How does a small helical protein grip a surface made largely of loop? At this site on a bacterial nucleotidyltransferase family protein, prolines and a tryptophan offer nonpolar surface, while serine, threonines and exposed backbone offer hydrogen bonds. A binder has to cover the greasy parts without stranding polar groups away from water.

The target sequence is: MRRNIIFAGPELAFLKELIKNKVPFMIVGLSSAALQGAPVVTQDVDLWFKDLRHPGILKALKKVGGTYVPPWTSTQTPPLFAGEAVELFDIVTHMHGLESFDKEANNALEIPLEGFKVKVLPLERVIASKKAANRQKDRIVLPVLRDALVAQGKDRS

The starting design, an 87-residue minibinder, is: SEEEKAKVAEELLELIRNAEVKDEDEALALLKEVVQILVKAGFTLEEIQEFFSSPEAVEKFRKYFGEKYAADEGAFSAIAYYKKKFN

Co-folded model of the target and the binder:
Amino acid sequence: MRRNIIFAGPELAFLKELIKNKVPFMIVGLSSAALQGAPVVTQDVDLWFKDLRHPGILKALKKVGGTYVPPWTSTQTPPLFAGEAVELFDIVTHMHGLESFDKEANNALEIPLEGFKVKVLPLERVIASKKAANRQKDRIVLPVLRDALVAQGKDRS
Amino acid sequence: SEEEKAKVAEELLELIRNAEVKDEDEALALLKEVVQILVKAGFTLEEIQEFFSSPEAVEKFRKYFGEKYAADEGAFSAIAYYKKKFN
């Protein structure tokens, strides 16, 4: 499986700590597609969390020197992670066109990383979500994602 | 140091003031850059909150994120938990 995302050691440590602390999450968006072999480039890794209140998130952040920055009502800003180990990661709490976190997680793929596995949103679900969102940037990338999905099916059939 | 923090804050306000932001994606990228710099410079969450209360930050960011994240119960229900842990 070809990969178009390279994680640094501290970034892998954060993901491993989330898993160790049993935090329900999965990798979504273009980063999920890239981990499944799609030839796409992304600057960020989208993490879909079931519940941002899960105490394992704070434990994982503390382990790698990261911080949770909550939303501010004055600027209407989204929640963020800050710190060198976690600045790559974006927080996702909703996915266009998909079912609940639990339903999607039941069909998630497990992709091996350096000595552990991470759940990722299957490529067909990434495609479905982008079709539902239907922004210009989504329409541009969809042909590449569909070609990658076809290639996946040939390998599995 | 407090002197370095004040200089960092002033430079970031100038950066925000001058940034041309066209959509939510560009606003998010700017926000992430500013937040990372503030955290690296040793600002506490309270100091970061005060920074984002400035007119420059409010004007630049508020219109792009709207009530989308203000209505996110998951994000807001976590606020008290994380504020307690960082205060």
């Amino acid at each position: 499986m070809r990969r178009n995302i390279i994680f640094a050691g501290p970034e892998l440590a954060f993901l491993k700590e989330l898993i160790k602390n049993k935090v329900p999450f999965m990798i979504v968006g273009l980063s999920s597609a890239a981990l499944q072999g799609a030839p796409v480039v992304t600057q960020d890794v989208d993490l879909w969390f079931k519940d941002l209140r899960h105490p394992g998130i704070l434990k994982a952040l503390k382990k790698v020197g990261g911080t949770y920055v909550p939303p501010w009502t004055s600027t209407q800003t989204p929640p963020l992670f800050a710190g060198e180990a976690v600045e790559l990661f974006d927080i996702v709490t909703h996915m266009h066109g998909l079912e609940s976190f639990d339903k999607e997680a039941n069909n998630a793929l497990e992709i091996p990383l350096e000595g552990f596995k991470v759940k990722v949103l299957p490529l067909e679900r990434v495609i479905a979500s982008k079709k539902a969102a239907n922004r210009q940037k989504d329409r541009i990338v969809l042909p590449v994602l569909r070609d990658a999905l076809v290639a996946q099916g040939k390998d599995r059939s | 140091s407090e002197e370095e923090k004040a200089k960092v804050a002033e430079e970031l306000l100038e950066l925000i003031r001058n940034a041309e932001v066209k959509d939510e994606d560009e606003a998010l990228a700017l926000l992430k850059e500013v937040v990372q710099i503030l955290v690296k410079a040793g600002f506490t969450l309270e100091e970061i909150q005060e920074f984002f209360s400035s007119p420059e930050a409010v004007e630049k960011f508020r219109k792009y994120f709207g009530e989308k994240y203000a209505a996110d119960e998951g994000a807001f229900s976590a606020i008290a938990y994380y504020k307690k842990k960082f205060n």

Binder helices 2 to 5 gather around the target loop from P70 to P79 and its neighboring strands. All structures here are predicted, and every judgment about binding is computed from their interfaces, with nothing measured. Each candidate adds substitutions to the current lead, which is initially the starting design.

Candidate 1 combines S1G, I48M and F86L. Binder S1 has no lasting contact with the target, I48 rests on target W72, and F86 lies against target L58 and T67. Computed binding goes down sharply, and the model cannot place the binder with confidence. Disturbed nonpolar packing is a possible cause, but there are no reliable contacts to check, and no single substitution can be blamed.

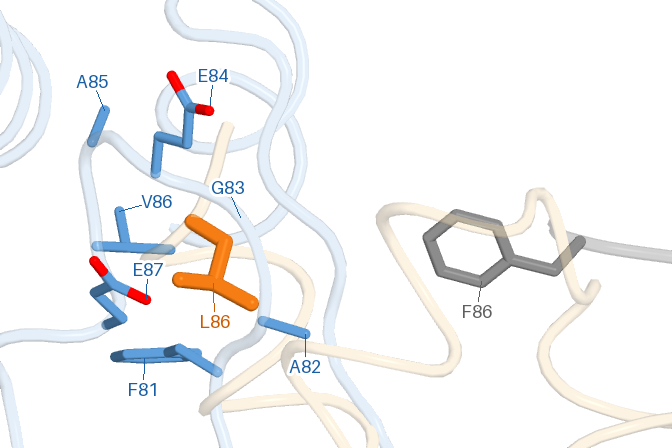
F86L, with the variant overlaid on the earlier design's pose and target F81 to E87 drawn; old side chains are gray, new ones orange and target residues blue. The close-ups each come from a single predicted structure, whose polar contacts are dashed; some don't hold up in repeat predictions, and the text doesn't count them.

Candidate 2 carries L31Y, Q36N and L45F. In helix 2, L31 touches target T77, P78 and L80, while Q36 meets target A82 and E87 and hydrogen bonds to the backbone of F81 and G83. In helix 3, L45 touches target V69. This candidate is predicted to bind better and becomes the current lead.

Binder Y31 keeps the leucine's partners, reaches target W72, and hydrogen bonds to both W72 and T77. Binder N36 retains target A82 and G83, and F45 settles against target P70 and W72. A tyrosine's ring and hydroxyl plausibly suit this mixed surface, although the credit belongs to the three substitutions together.

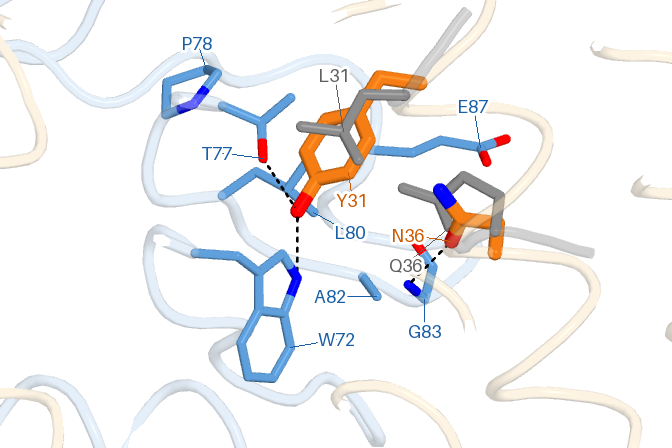
L31Y and Q36N near target W72, T77, P78, L80, A82, G83 and E87.

Candidate 3 makes only Y31A, at the tyrosine that spans target W72, T77, P78 and L80. It is a far poorer predicted binder. Alanine merely grazes target T77 and L80, and binder F52, F61 and R62 also lose contacts along the loop. The tyrosine therefore seems both to grip the loop and to help seat its neighbors.

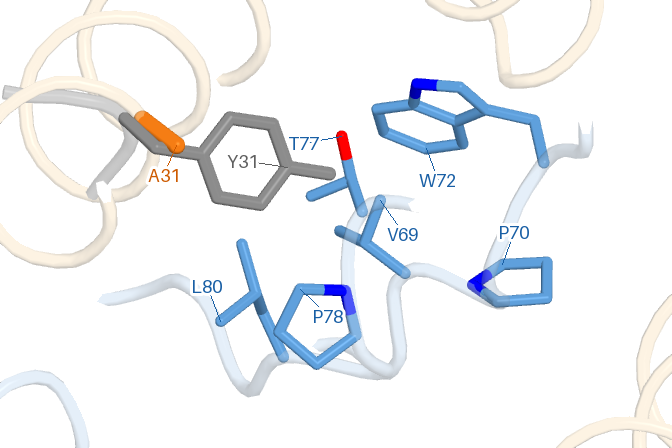
Y31A beside target W72, T77, P78 and L80.

In candidate 4, F45I replaces the ring lying against target P70 and W72. Computed binding is essentially unchanged, so the current lead stays. Isoleucine touches target V69 and P70 instead, and binder Y31 loses its contact and hydrogen bond with W72. Apparently a branched hydrocarbon serves about as well here, and that particular hydrogen bond is dispensable.

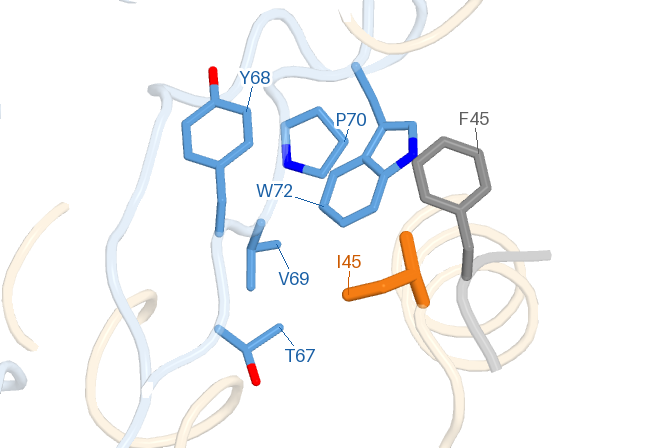
F45I near target V69, P70 and W72.

Candidate 5 brings together L28G, D72V and F76Y. Binder L28 touches target P78, D72 hydrogen bonds to target T93, and F76 contacts target T73. The set is predicted to weaken binding. G28 and Y76 make no persistent contact, and V72 only brushes target T93. Valine has no side-chain hydrogen bond to offer and glycine tends to destabilize helices, so either could contribute.

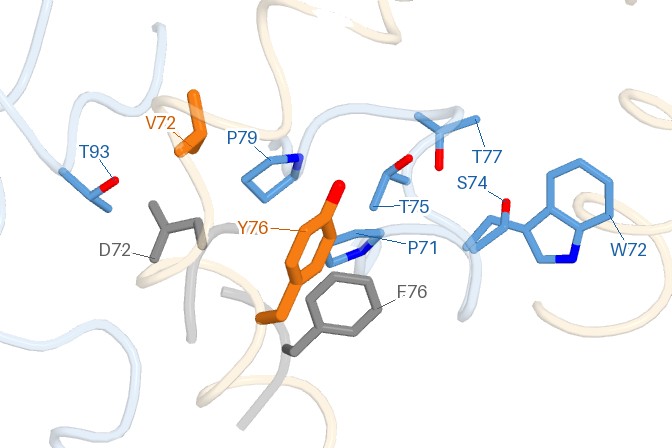
F76Y and D72V, with target P71, W72, T75, P79 and T93.

Candidate 6 has L28K, E46A and Y64F. Of the original residues, only L28 steadily touches the target, at P78. Computed binding goes down. Lysine still reaches target P78, and the other two positions remain out of contact, but binder F61 and R62 lose some of their hold on target T75 to T77. The effect may be indirect, through a shift in helix 4.

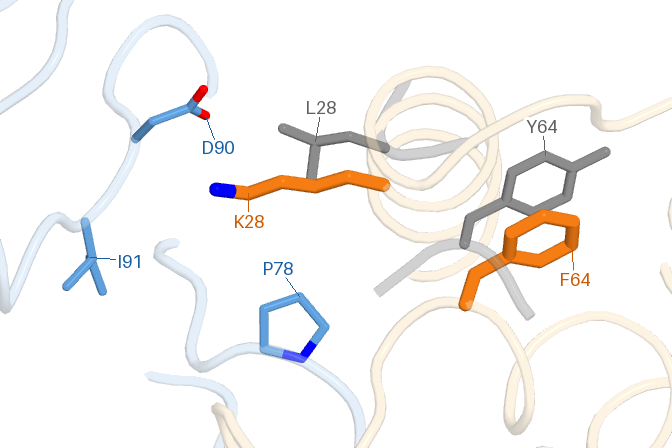
L28K and Y64F, with target P78, D90 and I91.

Next come Q49E, E67D and F86Q in candidate 7. Binder Q49 lies against target W72, E67 skims target Q76, and F86 now only grazes target T67 and Y68. The candidate is predicted to bind about as well as the current lead and is not kept. E49 and D67 behave like their predecessors, while Q86 touches target L58 and hydrogen bonds to T67. Binder F45 trades target W72 for Y68. These positions seem to tolerate polar side chains, though gains and losses could be cancelling.

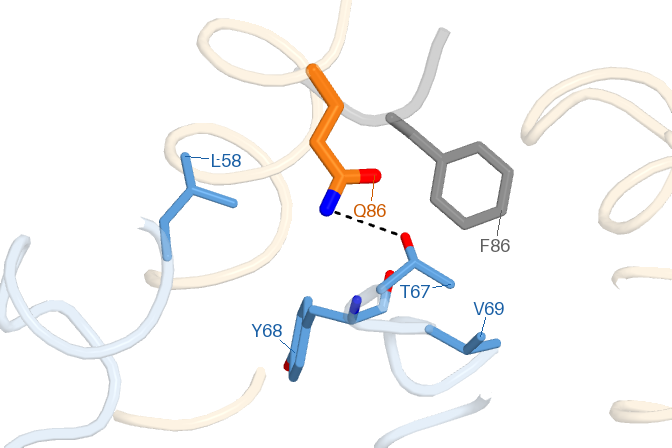
F86Q near target L58, T67, Y68 and V69.

Candidate 8 introduces L28I, N36S and Q49P, where the old residues meet target P78, the A82 and G83 pair, and W72, respectively. It is a poorer predicted binder. I28 loses its contact, S36 gives up the backbone hydrogen bond, and binder Y31 loses its hydrogen bonds too. P49 does touch target P70 and W72, but proline lacks the amide hydrogen a helix normally uses and may distort helix 3.

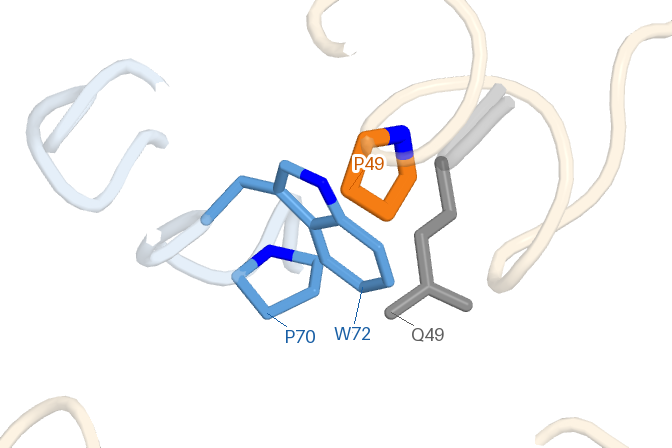
Q49P beside target P70 and W72.

Candidate 9 is F52L alone. This helix 3 phenylalanine lies against target W72 and T75, with a backbone hydrogen bond to S74. The substitution is predicted to weaken binding. Leucine keeps only target W72, from which binder Y31 and I48 also lose packing. The smaller side chain probably cannot span the loop as the ring does.

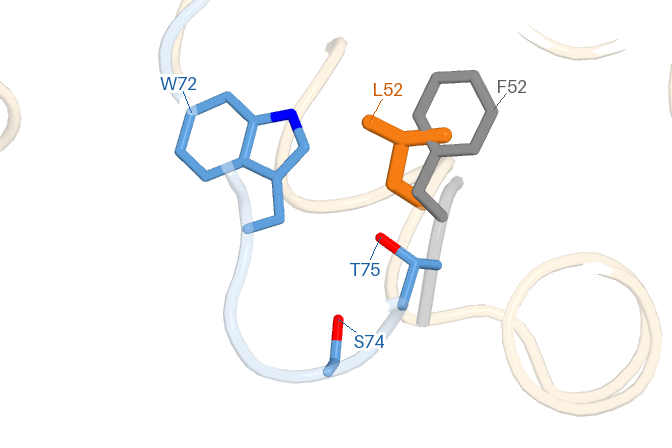
F52L with target W72, S74 and T75.

Candidate 10 combines R62S, G66T and A75L. Binder R62, in helix 4, hydrogen bonds to the target backbone at T73, S74 and T75 and leans on T75 and Q76. Binder G66 skims target Q76, and A75 touches target P71. This combination is predicted to bind worse. S62 retains only a glancing contact with target T75, T66 changes little, and L75 meets target P79 instead. Losing arginine's long reach to the backbone is a likely cause, though it is not isolated.

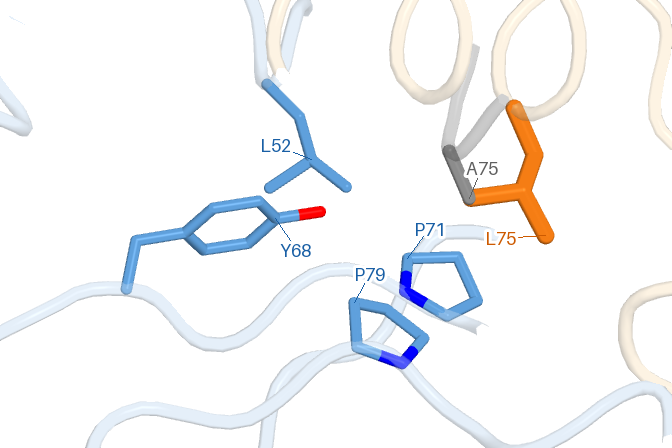
A75L among target L52, Y68, P71 and P79.

Candidate 11 makes F76R at the helix 5 residue touching target T73. Computed binding goes up, and this becomes the current lead. Arginine lies against target P71, while binder A70 gains target T73 and Q76 and binder A75 gains target P79. No salt bridge appears, so the benefit may come from a better seating of the neighboring residues, with the flexible side chain providing contact while its charge stays in water.

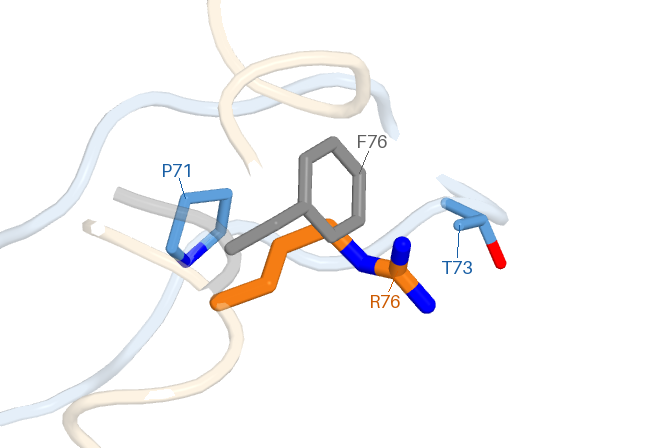
F76R beside target P71 and T73.

Candidate 12 applies F52L to this new lead, where the ring again meets target W72 and T75 and the backbone bonds to S74. Once more the variant is predicted to bind worse. This time the hydrogen bond survives, yet the contact with target T75 still goes, as does the packing of binder Y31 against target W72. Taken together, the two tests point to ring packing as the likelier loss.

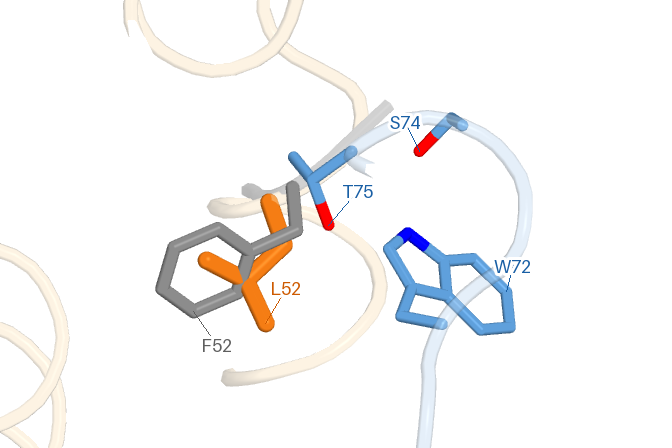
F52L in the R76 background, with target W72, S74 and T75.

Candidate 13 carries V35M, F61Q and A78W. Binder V35 sits against target V69 and L80, F61 against target T75 and T77, and A78 against target L52, R53 and Y68. Computed binding goes down steeply, and no trustworthy arrangement of the complex emerges. Crowding at two small residues and the loss of an aromatic ring are reasonable suspects, but they cannot be separated.

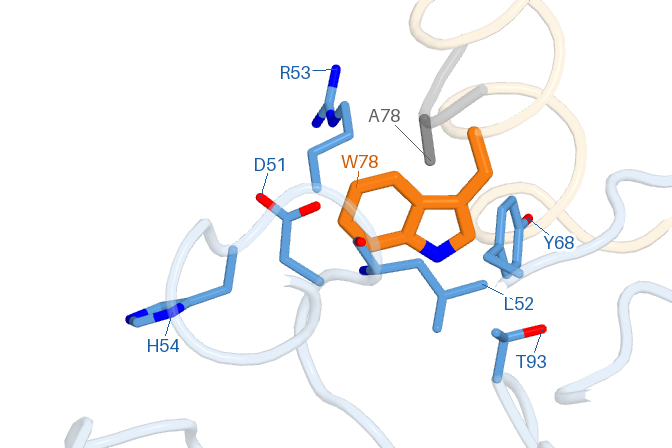
A78W, with the variant overlaid on the earlier design's pose, near target L52, R53 and Y68.

In candidate 14, I79L alters a helix 5 side chain touching target Y68 and P70. Predicted binding holds about level, and the current lead is retained. Leucine makes only faint contact with target Y68, which suggests that the isoleucine's exact fit contributes little.

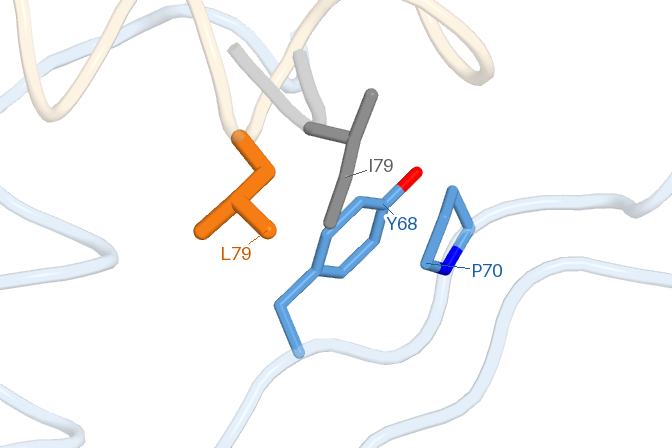
I79L next to target Y68 and P70.

Candidate 15 combines Y31K, A70L and G74E. Binder Y31 spans target W72, T77, P78 and L80, A70 touches target T73 and Q76, and G74 grazes target R53. The result is a much poorer predicted binder. K31 keeps target L80 and a hydrogen bond to T77 but loses W72 and P78, while L70 keeps the alanine's partners. E74 hydrogen bonds to the backbone of target L52 but brings negative charge close to target D51. Loss of the ring would fit the Y31A result, and repulsion may add to it.

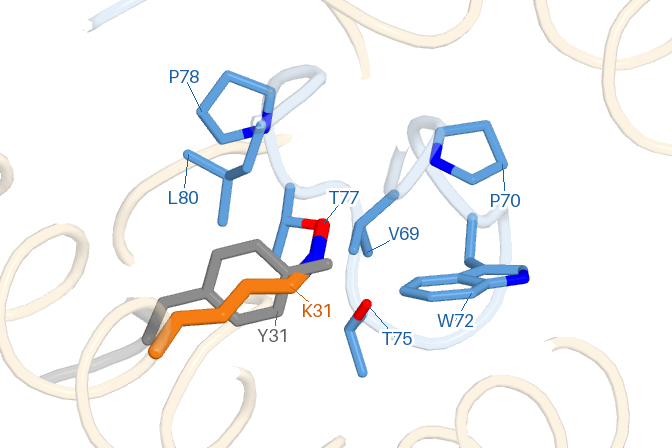
Y31K near target W72, T77, P78 and L80.

The best design overall is candidate 11, which carries L31Y, Q36N, L45F and F76R. It has a confidently modelled interface and is predicted to bind far better than the starting design.

Its sequence is: SEEEKAKVAEELLELIRNAEVKDEDEALALYKEVVNILVKAGFTFEEIQEFFSSPEAVEKFRKYFGEKYAADEGARSAIAYYKKKFN

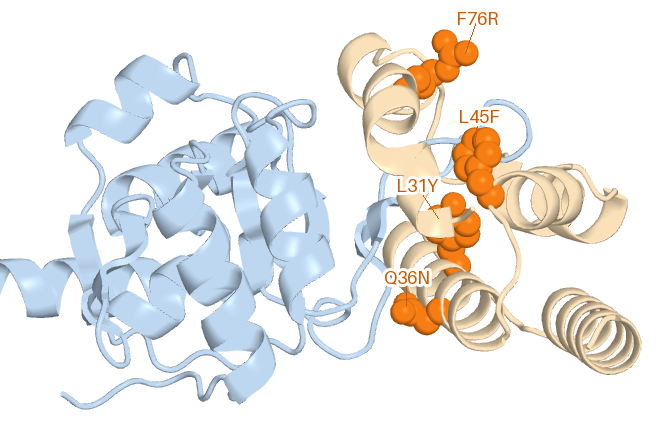
The whole final complex, with the target pale blue, the binder pale orange and the side chains that differ from the start as orange spheres.

The predictions favor a binder that encloses the target's W72 to P78 stretch with aromatic rings. The clearest evidence supports tyrosine at binder position 31 and phenylalanine at 52, along with arginine over phenylalanine at 76. Position 45 accepts either phenylalanine or isoleucine, and 79 either isoleucine or leucine.

Less directly, the predictions favor keeping binder L28, V35 and F61 for packing, a small residue at 78, and N36, R62 and D72 for hydrogen bonds, all of which were replaced only in combinations. The modelled salt bridges from binder D25 to target K137, and from binder K32 to target D44 and D90, remain untested. The changes to avoid are shrinking the rings at 31 or 52 and, more tentatively, putting glycine or proline into the contacting helices, crowding positions 35 and 78, or placing an acid beside target D51.